# Nanobody variants against a response regulator transcription factor

The target is a response regulator transcription factor: MNGLLIDDDEVYARVLQRSLERRGLALRVAHNAHDALDLAQASPPDFALVDLKLGGESGLNLIAPLRALRADMRIILVTGYASVATAVEAIKRGADNYLPKPVTAAALLRALHDEAPLEEAETMTPLSRLEWEHIQQAMQACDGNVSAAARLLGMHRRSLQRKLAKRPGPERRLGEADA

The starting nanobody, numbered sequentially along its chain: QVQLVESGGGLVQAGGSLRLSCAASGLTERTLFLAWFRRAPGKEREFVAAIAVSFDHPYYADSVKGRFTISRDHAKNTVSLQMNSLRPEDTAVYYCAASLGGGRLADLLGGRADYWGQGTRVTVSA

Here is the predicted structure of the unmutated complex.
Amino acid sequence: MNGLLIDDDEVYARVLQRSLERRGLALRVAHNAHDALDLAQASPPDFALVDLKLGGESGLNLIAPLRALRADMRIILVTGYASVATAVEAIKRGADNYLPKPVTAAALLRALHDEAPLEEAETMTPLSRLEWEHIQQAMQACDGNVSAAARLLGMHRRSLQRKLAKRPGPERRLGEADA
Amino acid sequence: QVQLVESGGGLVQAGGSLRLSCAASGLTERTLFLAWFRRAPGKEREFVAAIAVSFDHPYYADSVKGRFTISRDHAKNTVSLQMNSLRPEDTAVYYCAASLGGGRLADLLGGRADYWGQGTRVTVSA
């Protein structure tokens, strides 16, 4: 599996590249958008790790041109600052997932292979967390009215009830009594 | 609605230079590529150059690489093609084109775009 890391931090990129190569993942590195698109055009990668900040520009703007090179490319946004707004925008622009820095090889491999969480896992995928946060915001906006929140979210009431019965794990692991 | 209007065509001697311009109006956030194509007499329309609107990243056909430069002026909503070291085989009608998001670069290279201009004629004399 071949990857492209797009990050202007040369030290971090090299460390991550070496870590992933020890796990059998070939990783090319680009430190700016133009080099990234040249490398991707020459040989479209299976996945791309796109840093949110690229020398004063947003890495979000790389999602569309990368997708144009290969429709099934796994595009994962990587950021040192994660927020609900940033994560939502990445998904709306066609990213497959996002991961906070520092990215571990284990977290990346789970995201790339869409592996199920470990049984009773203490973590959830970033997408599941974003969905849960969006649902909580809708419920707050509707003062806990499930029917109104379901209409706001564009889903059936029963679907929202089912999702509310499933609490995703927090970013904090271990010891959550109510997890 | 996207509208594309080319200008700058004309007669030029071999080895000379010419700059084409395309006024692009109605571009939306869905616009992914702006491009130049050309059709020589007796030939099919072929890709010349494209620019991804994100980061203004350029792409070129091998036949023009190093001689032609595509660029954008964001303030004027124009895309330009600077043509240097012109050869008689560059004689063609040049078309401005636009491709929306969801399109593939390979499709654009194969001559598929969502919007087309009317074209401007370039003649390169020996």

Every structure and binding outcome here comes from computational prediction, with nothing measured.

## H57A

H57A, in the binder's CDR2, is predicted to diminish binding. The histidine hydrogen-bonds to target H34 and D38 and rests against H34 and L37. Alanine has neither the ring nor the polar atoms for this, which probably explains why the mutant cannot be placed reliably.

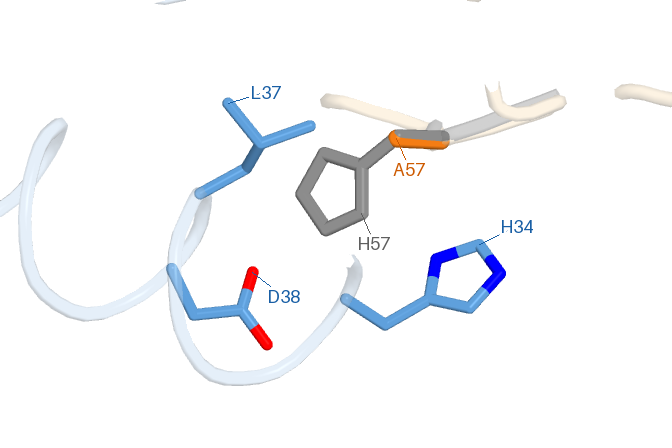
H57A laid onto the earlier pose, with the old side chain gray, the new one orange and target H34, L37 and D38 blue. These views use one predicted model apiece and draw its polar contacts as dashes; the text goes by what most predictions agree on, which may be fewer bonds.

## F33M

F33M, in CDR1, ranks lower than the start. F33 lies against target A68, whereas the methionine mutant has no dependable pose. A rigid ring may cover that small methyl group better than a flexible chain does.

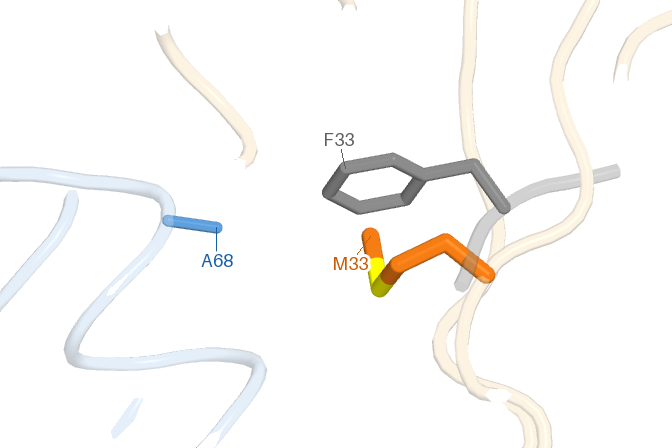
F33M beside target A68.

## H57A and G103M

Pairing H57A with G103M in CDR3 makes the modelled interface deteriorate. G103 only grazes target A68, and the mutant's placement is too uncertain to show what methionine does. Whatever its effect, it does not make up for removing H57.

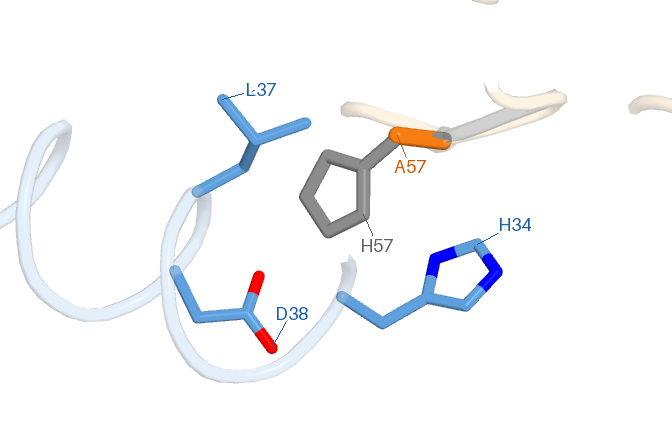
H57A from the double mutant, overlaid on the earlier pose near target H34, L37 and D38.

## S54R

The CDR2 replacement S54R ranks lower, so the start remains the best design so far. Serine hydrogen-bonds to the backbone of target N61 and touches N61 and P65. No clear binding mode emerges with arginine, which may be too long for such a close approach.

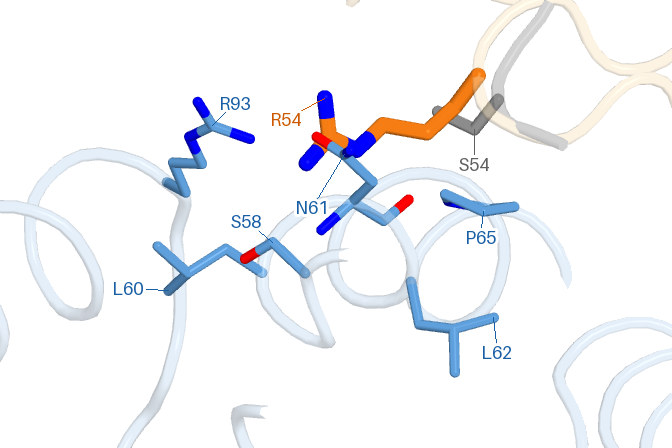
S54R on the earlier pose, among target S58, L60, N61, L62, P65 and R93.

## F55L

F55L, also in CDR2, is predicted to boost binding and is carried forward. Leucine keeps the ring's contacts with target A33, E57, N61 and L62. A backbone hydrogen bond to target H34 disappears, as does the contact between binder S54 and target P65. The contacts alone do not explain the gain, though a smaller hydrophobic side chain may fit here more comfortably.

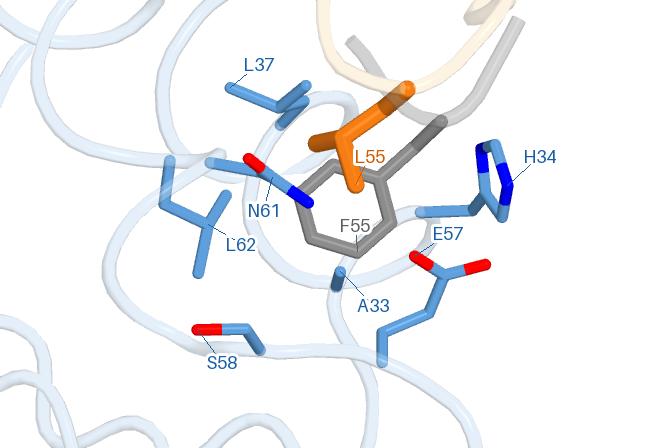
F55L with target A33, H34, L37, E57, S58, N61 and L62.

## Y59L

With Y59L in CDR2, the modelled interface deteriorates sharply relative to the F55L design. Tyrosine rests against target Q41, and with leucine the binder's position becomes uncertain. The reach and flat face of the ring probably suit the glutamine better.

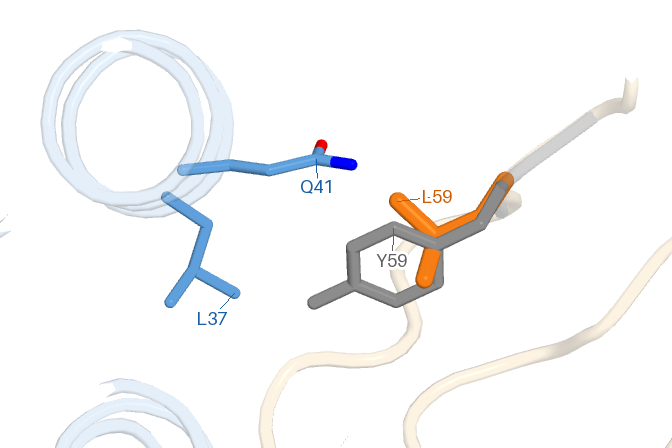
Y59L superimposed on the earlier pose, near target L37 and Q41.

## L105P

L105P, in CDR3, ranks lower. Leucine touches target L69 and shares a backbone-to-backbone hydrogen bond with target A68, while proline keeps no lasting contact. The pose shifts: binder F33 meets target P65, binder Y59 meets target L69, and the backbone of binder Y60 bonds to target Q41. These additions apparently cannot compensate for proline, which restricts the loop and lacks a backbone NH.

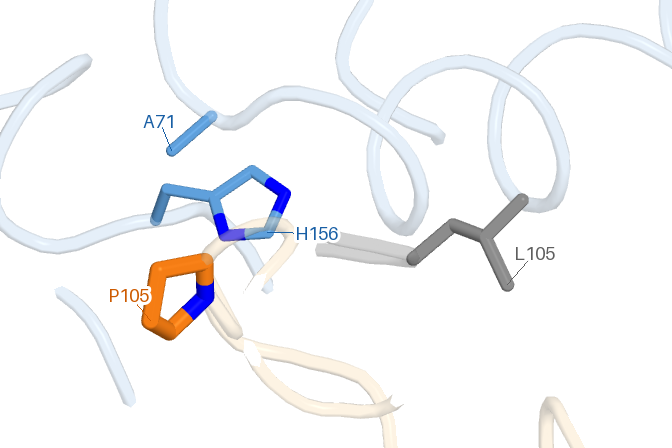
L105P with the old binder laid onto the new pose, showing target A71 and H156.

## D56G and A106Q

Together, D56G in CDR2 and A106Q in CDR3 are predicted to diminish binding greatly. D56 only brushes target H34, and A106 has no consistent partner, so direct contacts do not explain why the pose becomes unreliable. Either replacement might disturb the shape of its loop.

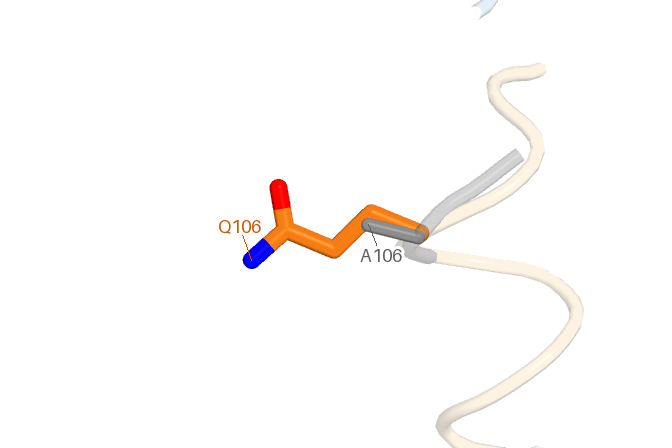
A106Q on the earlier pose, with no target residue close enough to draw.

## S99L and R104Q

The modelled interface improves with S99L and R104Q in CDR3, and both are kept. R104 merely skims target residues A68 to A71. Glutamine hydrogen-bonds to the backbone of target R67 and A71 and settles against A68 and A71, while binder L32 also gains contact with A68. Position 99 has no stable contact before or after. This suggests that a shorter, neutral residue suits position 104, but neither replacement is tested alone.

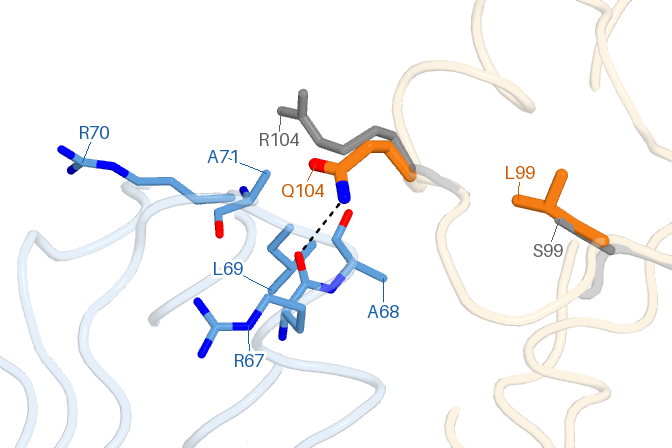
R104Q and S99L, shown with target R67, A68, L69, R70 and A71.

## L109E

Adding L109E in CDR3 gives a mutant that ranks higher and becomes the best design so far. Neither leucine nor glutamate holds a contact with the target here, so the contacts leave the improvement unexplained.

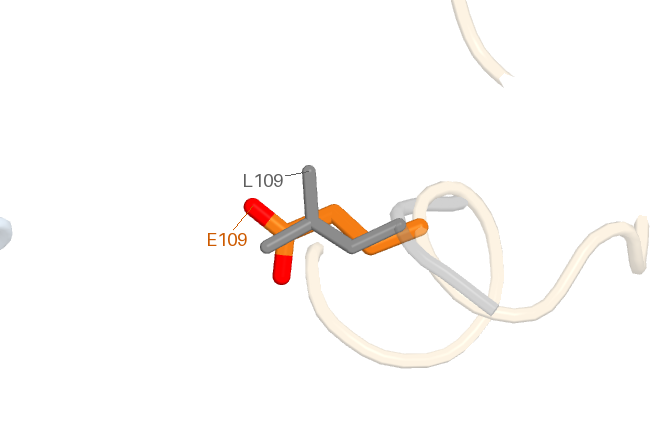
L109E, with no target residue within drawing range.

## L32V and S54R

L32V in CDR1, combined with S54R, ranks far lower. L32 covers target A64 and A68, and S54 bonds to the backbone of target N61. The mutant has no trustworthy pose. Valine may fall short of the two alanines, but S54R is already unfavorable by itself in the starting design, so the cost of L32V is unclear.

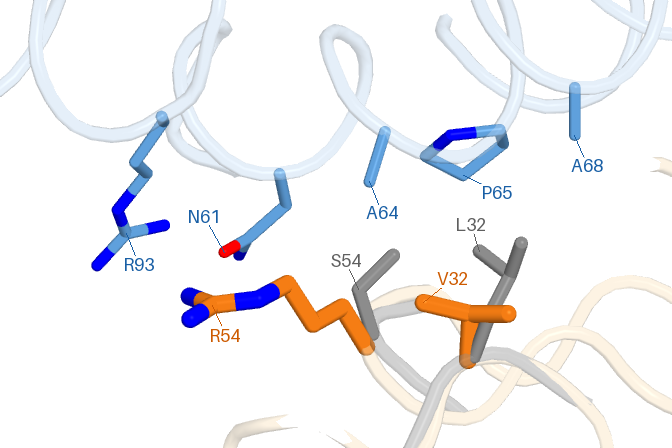
S54R and L32V overlaid on the earlier pose, with target N61, A64, P65, A68 and R93.

## S54L and L105Y

S54L with L105Y is predicted to diminish binding severely. Leucine at 54 has no hydroxyl to offer the backbone of target N61, and tyrosine adds bulk where L105 fits against target Q41 and L69. Either could account for the poorly defined complex.

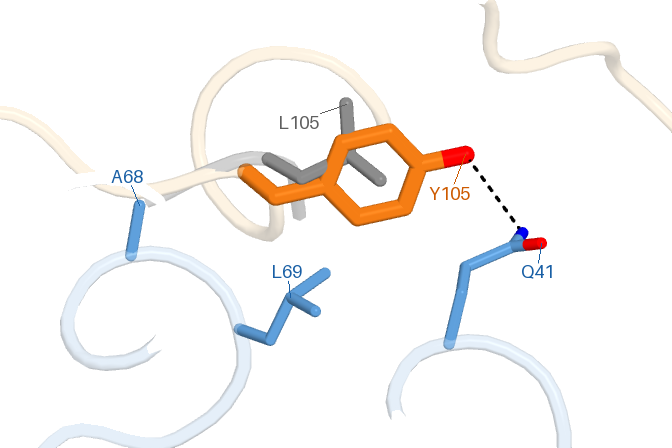
L105Y beside target Q41, A68 and L69.

## G101I and Q104L

The CDR3 pair G101I and Q104L is predicted to boost binding, and both are carried forward. Isoleucine reaches target A64, where glycine makes no regular contact. In the design carrying L109E, Q104 only rests on target A68, without its earlier hydrogen bonds, whereas leucine covers both A68 and A71. Aliphatic side chains plausibly suit these alanine methyl groups, although the two contributions cannot be separated.

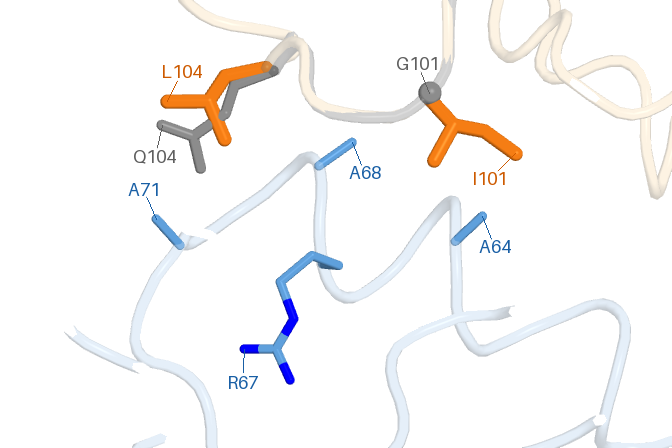
Q104L and G101I with the old binder laid onto the new pose, near target A64, R67, A68 and A71.

## L32F and L104Y

With L32F and L104Y, the modelled interface deteriorates markedly. Between them, the two leucines cover target A64, A68 and A71, but the aromatic mutant cannot be positioned with confidence. One or both rings may be too bulky for this closely fitted patch.

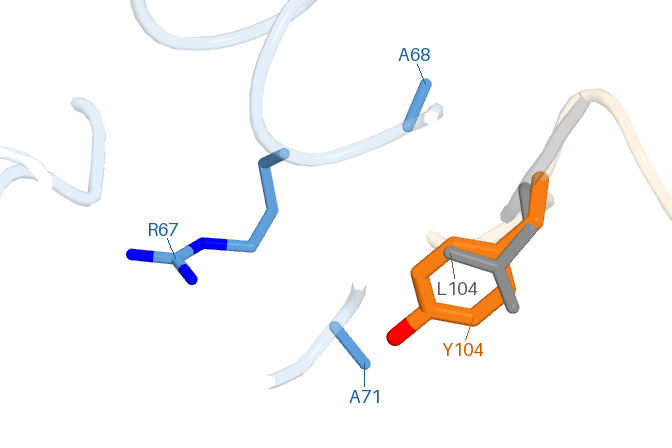
L104Y next to target R67, A68 and A71.

## E29D and I101V

E29D in CDR1 and I101V in CDR3 leave the ranking essentially unchanged and are not kept. Neither acidic residue at 29 engages the target consistently. Valine loses isoleucine's contact with target A64, which suggests that this contact adds little.

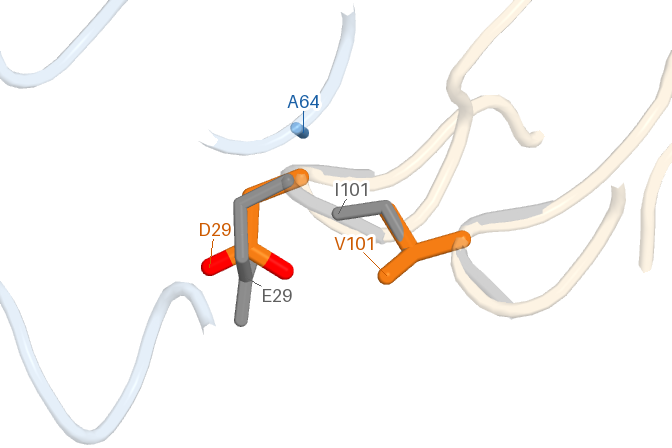
I101V and E29D, shown with target A64.

## L55K

L55K ranks far below the best design so far. Leucine nestles among target A33, E57, N61 and L62, and lysine leaves the binding mode unresolved. Despite the acidic E57 nearby, the likely problem is putting a charge into a site that favors hydrophobic packing.

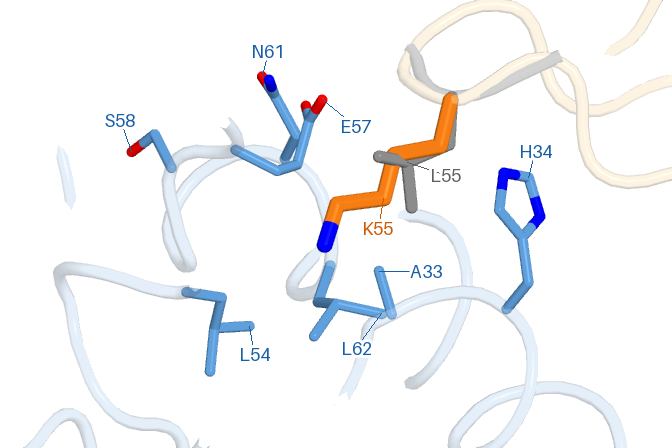
L55K on the earlier pose, among target A33, H34, L54, E57, S58, N61 and L62.

## H57Y

H57Y is predicted to diminish binding greatly. Tyrosine loses histidine's hydrogen bond to target H34, yet it touches target H34, L37 and D38 and bonds to Q41 and D38, including the D38 backbone. Binder L55 gains a backbone hydrogen bond to target H34, while binder L32 loses target A68. These contacts do not readily explain so large a drop, though accommodating the longer ring may strain the fit elsewhere.

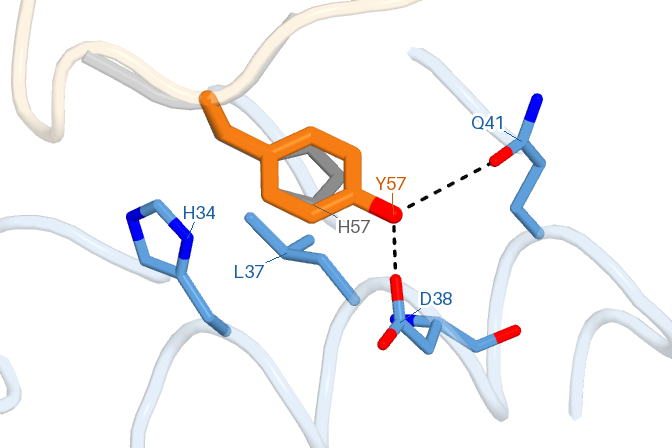
H57Y with target H34, L37, D38 and Q41.

## F55L, S99L, G101I, R104L and L109E together

The best design overall carries these five replacements, with position 104 passing through glutamine on the way to leucine. It ranks far higher than the start, and its interface is predicted with confidence.

Its sequence: QVQLVESGGGLVQAGGSLRLSCAASGLTERTLFLAWFRRAPGKEREFVAAIAVSLDHPYYADSVKGRFTISRDHAKNTVSLQMNSLRPEDTAVYYCAALLIGGLLADLEGGRADYWGQGTRVTVSA

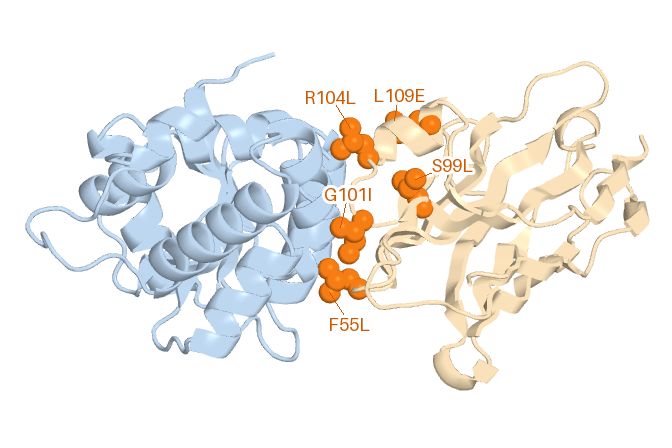
The whole final complex, with the target pale blue, the binder pale orange and side chains that differ from the start as orange spheres.

## What the predictions favor against this target

In CDR2, the predictions favor histidine at 57, bonding to target H34 and D38, and a small serine at 54, bonding to the backbone of target N61. Position 55 does best with a medium-sized hydrophobic residue against target A33, E57, N61 and L62: leucine ranks above phenylalanine and far above lysine. At 59, tyrosine against target Q41 is strongly preferred to leucine.

The target's stretch from A64 to A71 favors nonpolar cover, supplied by binder L32, F33, A52, I101, L104 and L105. Of these, L105 also provides a backbone hydrogen bond to target A68, while position 101 appears to tolerate valine. Binder L99 and E109 belong to the best design but have no evident role in contact.

The predictions argue against alanine or tyrosine at 57, arginine at 54, lysine at 55, methionine at 33 and proline at 105. Aromatic rings at 32, 104 and 105, valine at 32, leucine at 54 and the D56G/A106Q pair also look risky, though that evidence comes only from double mutants.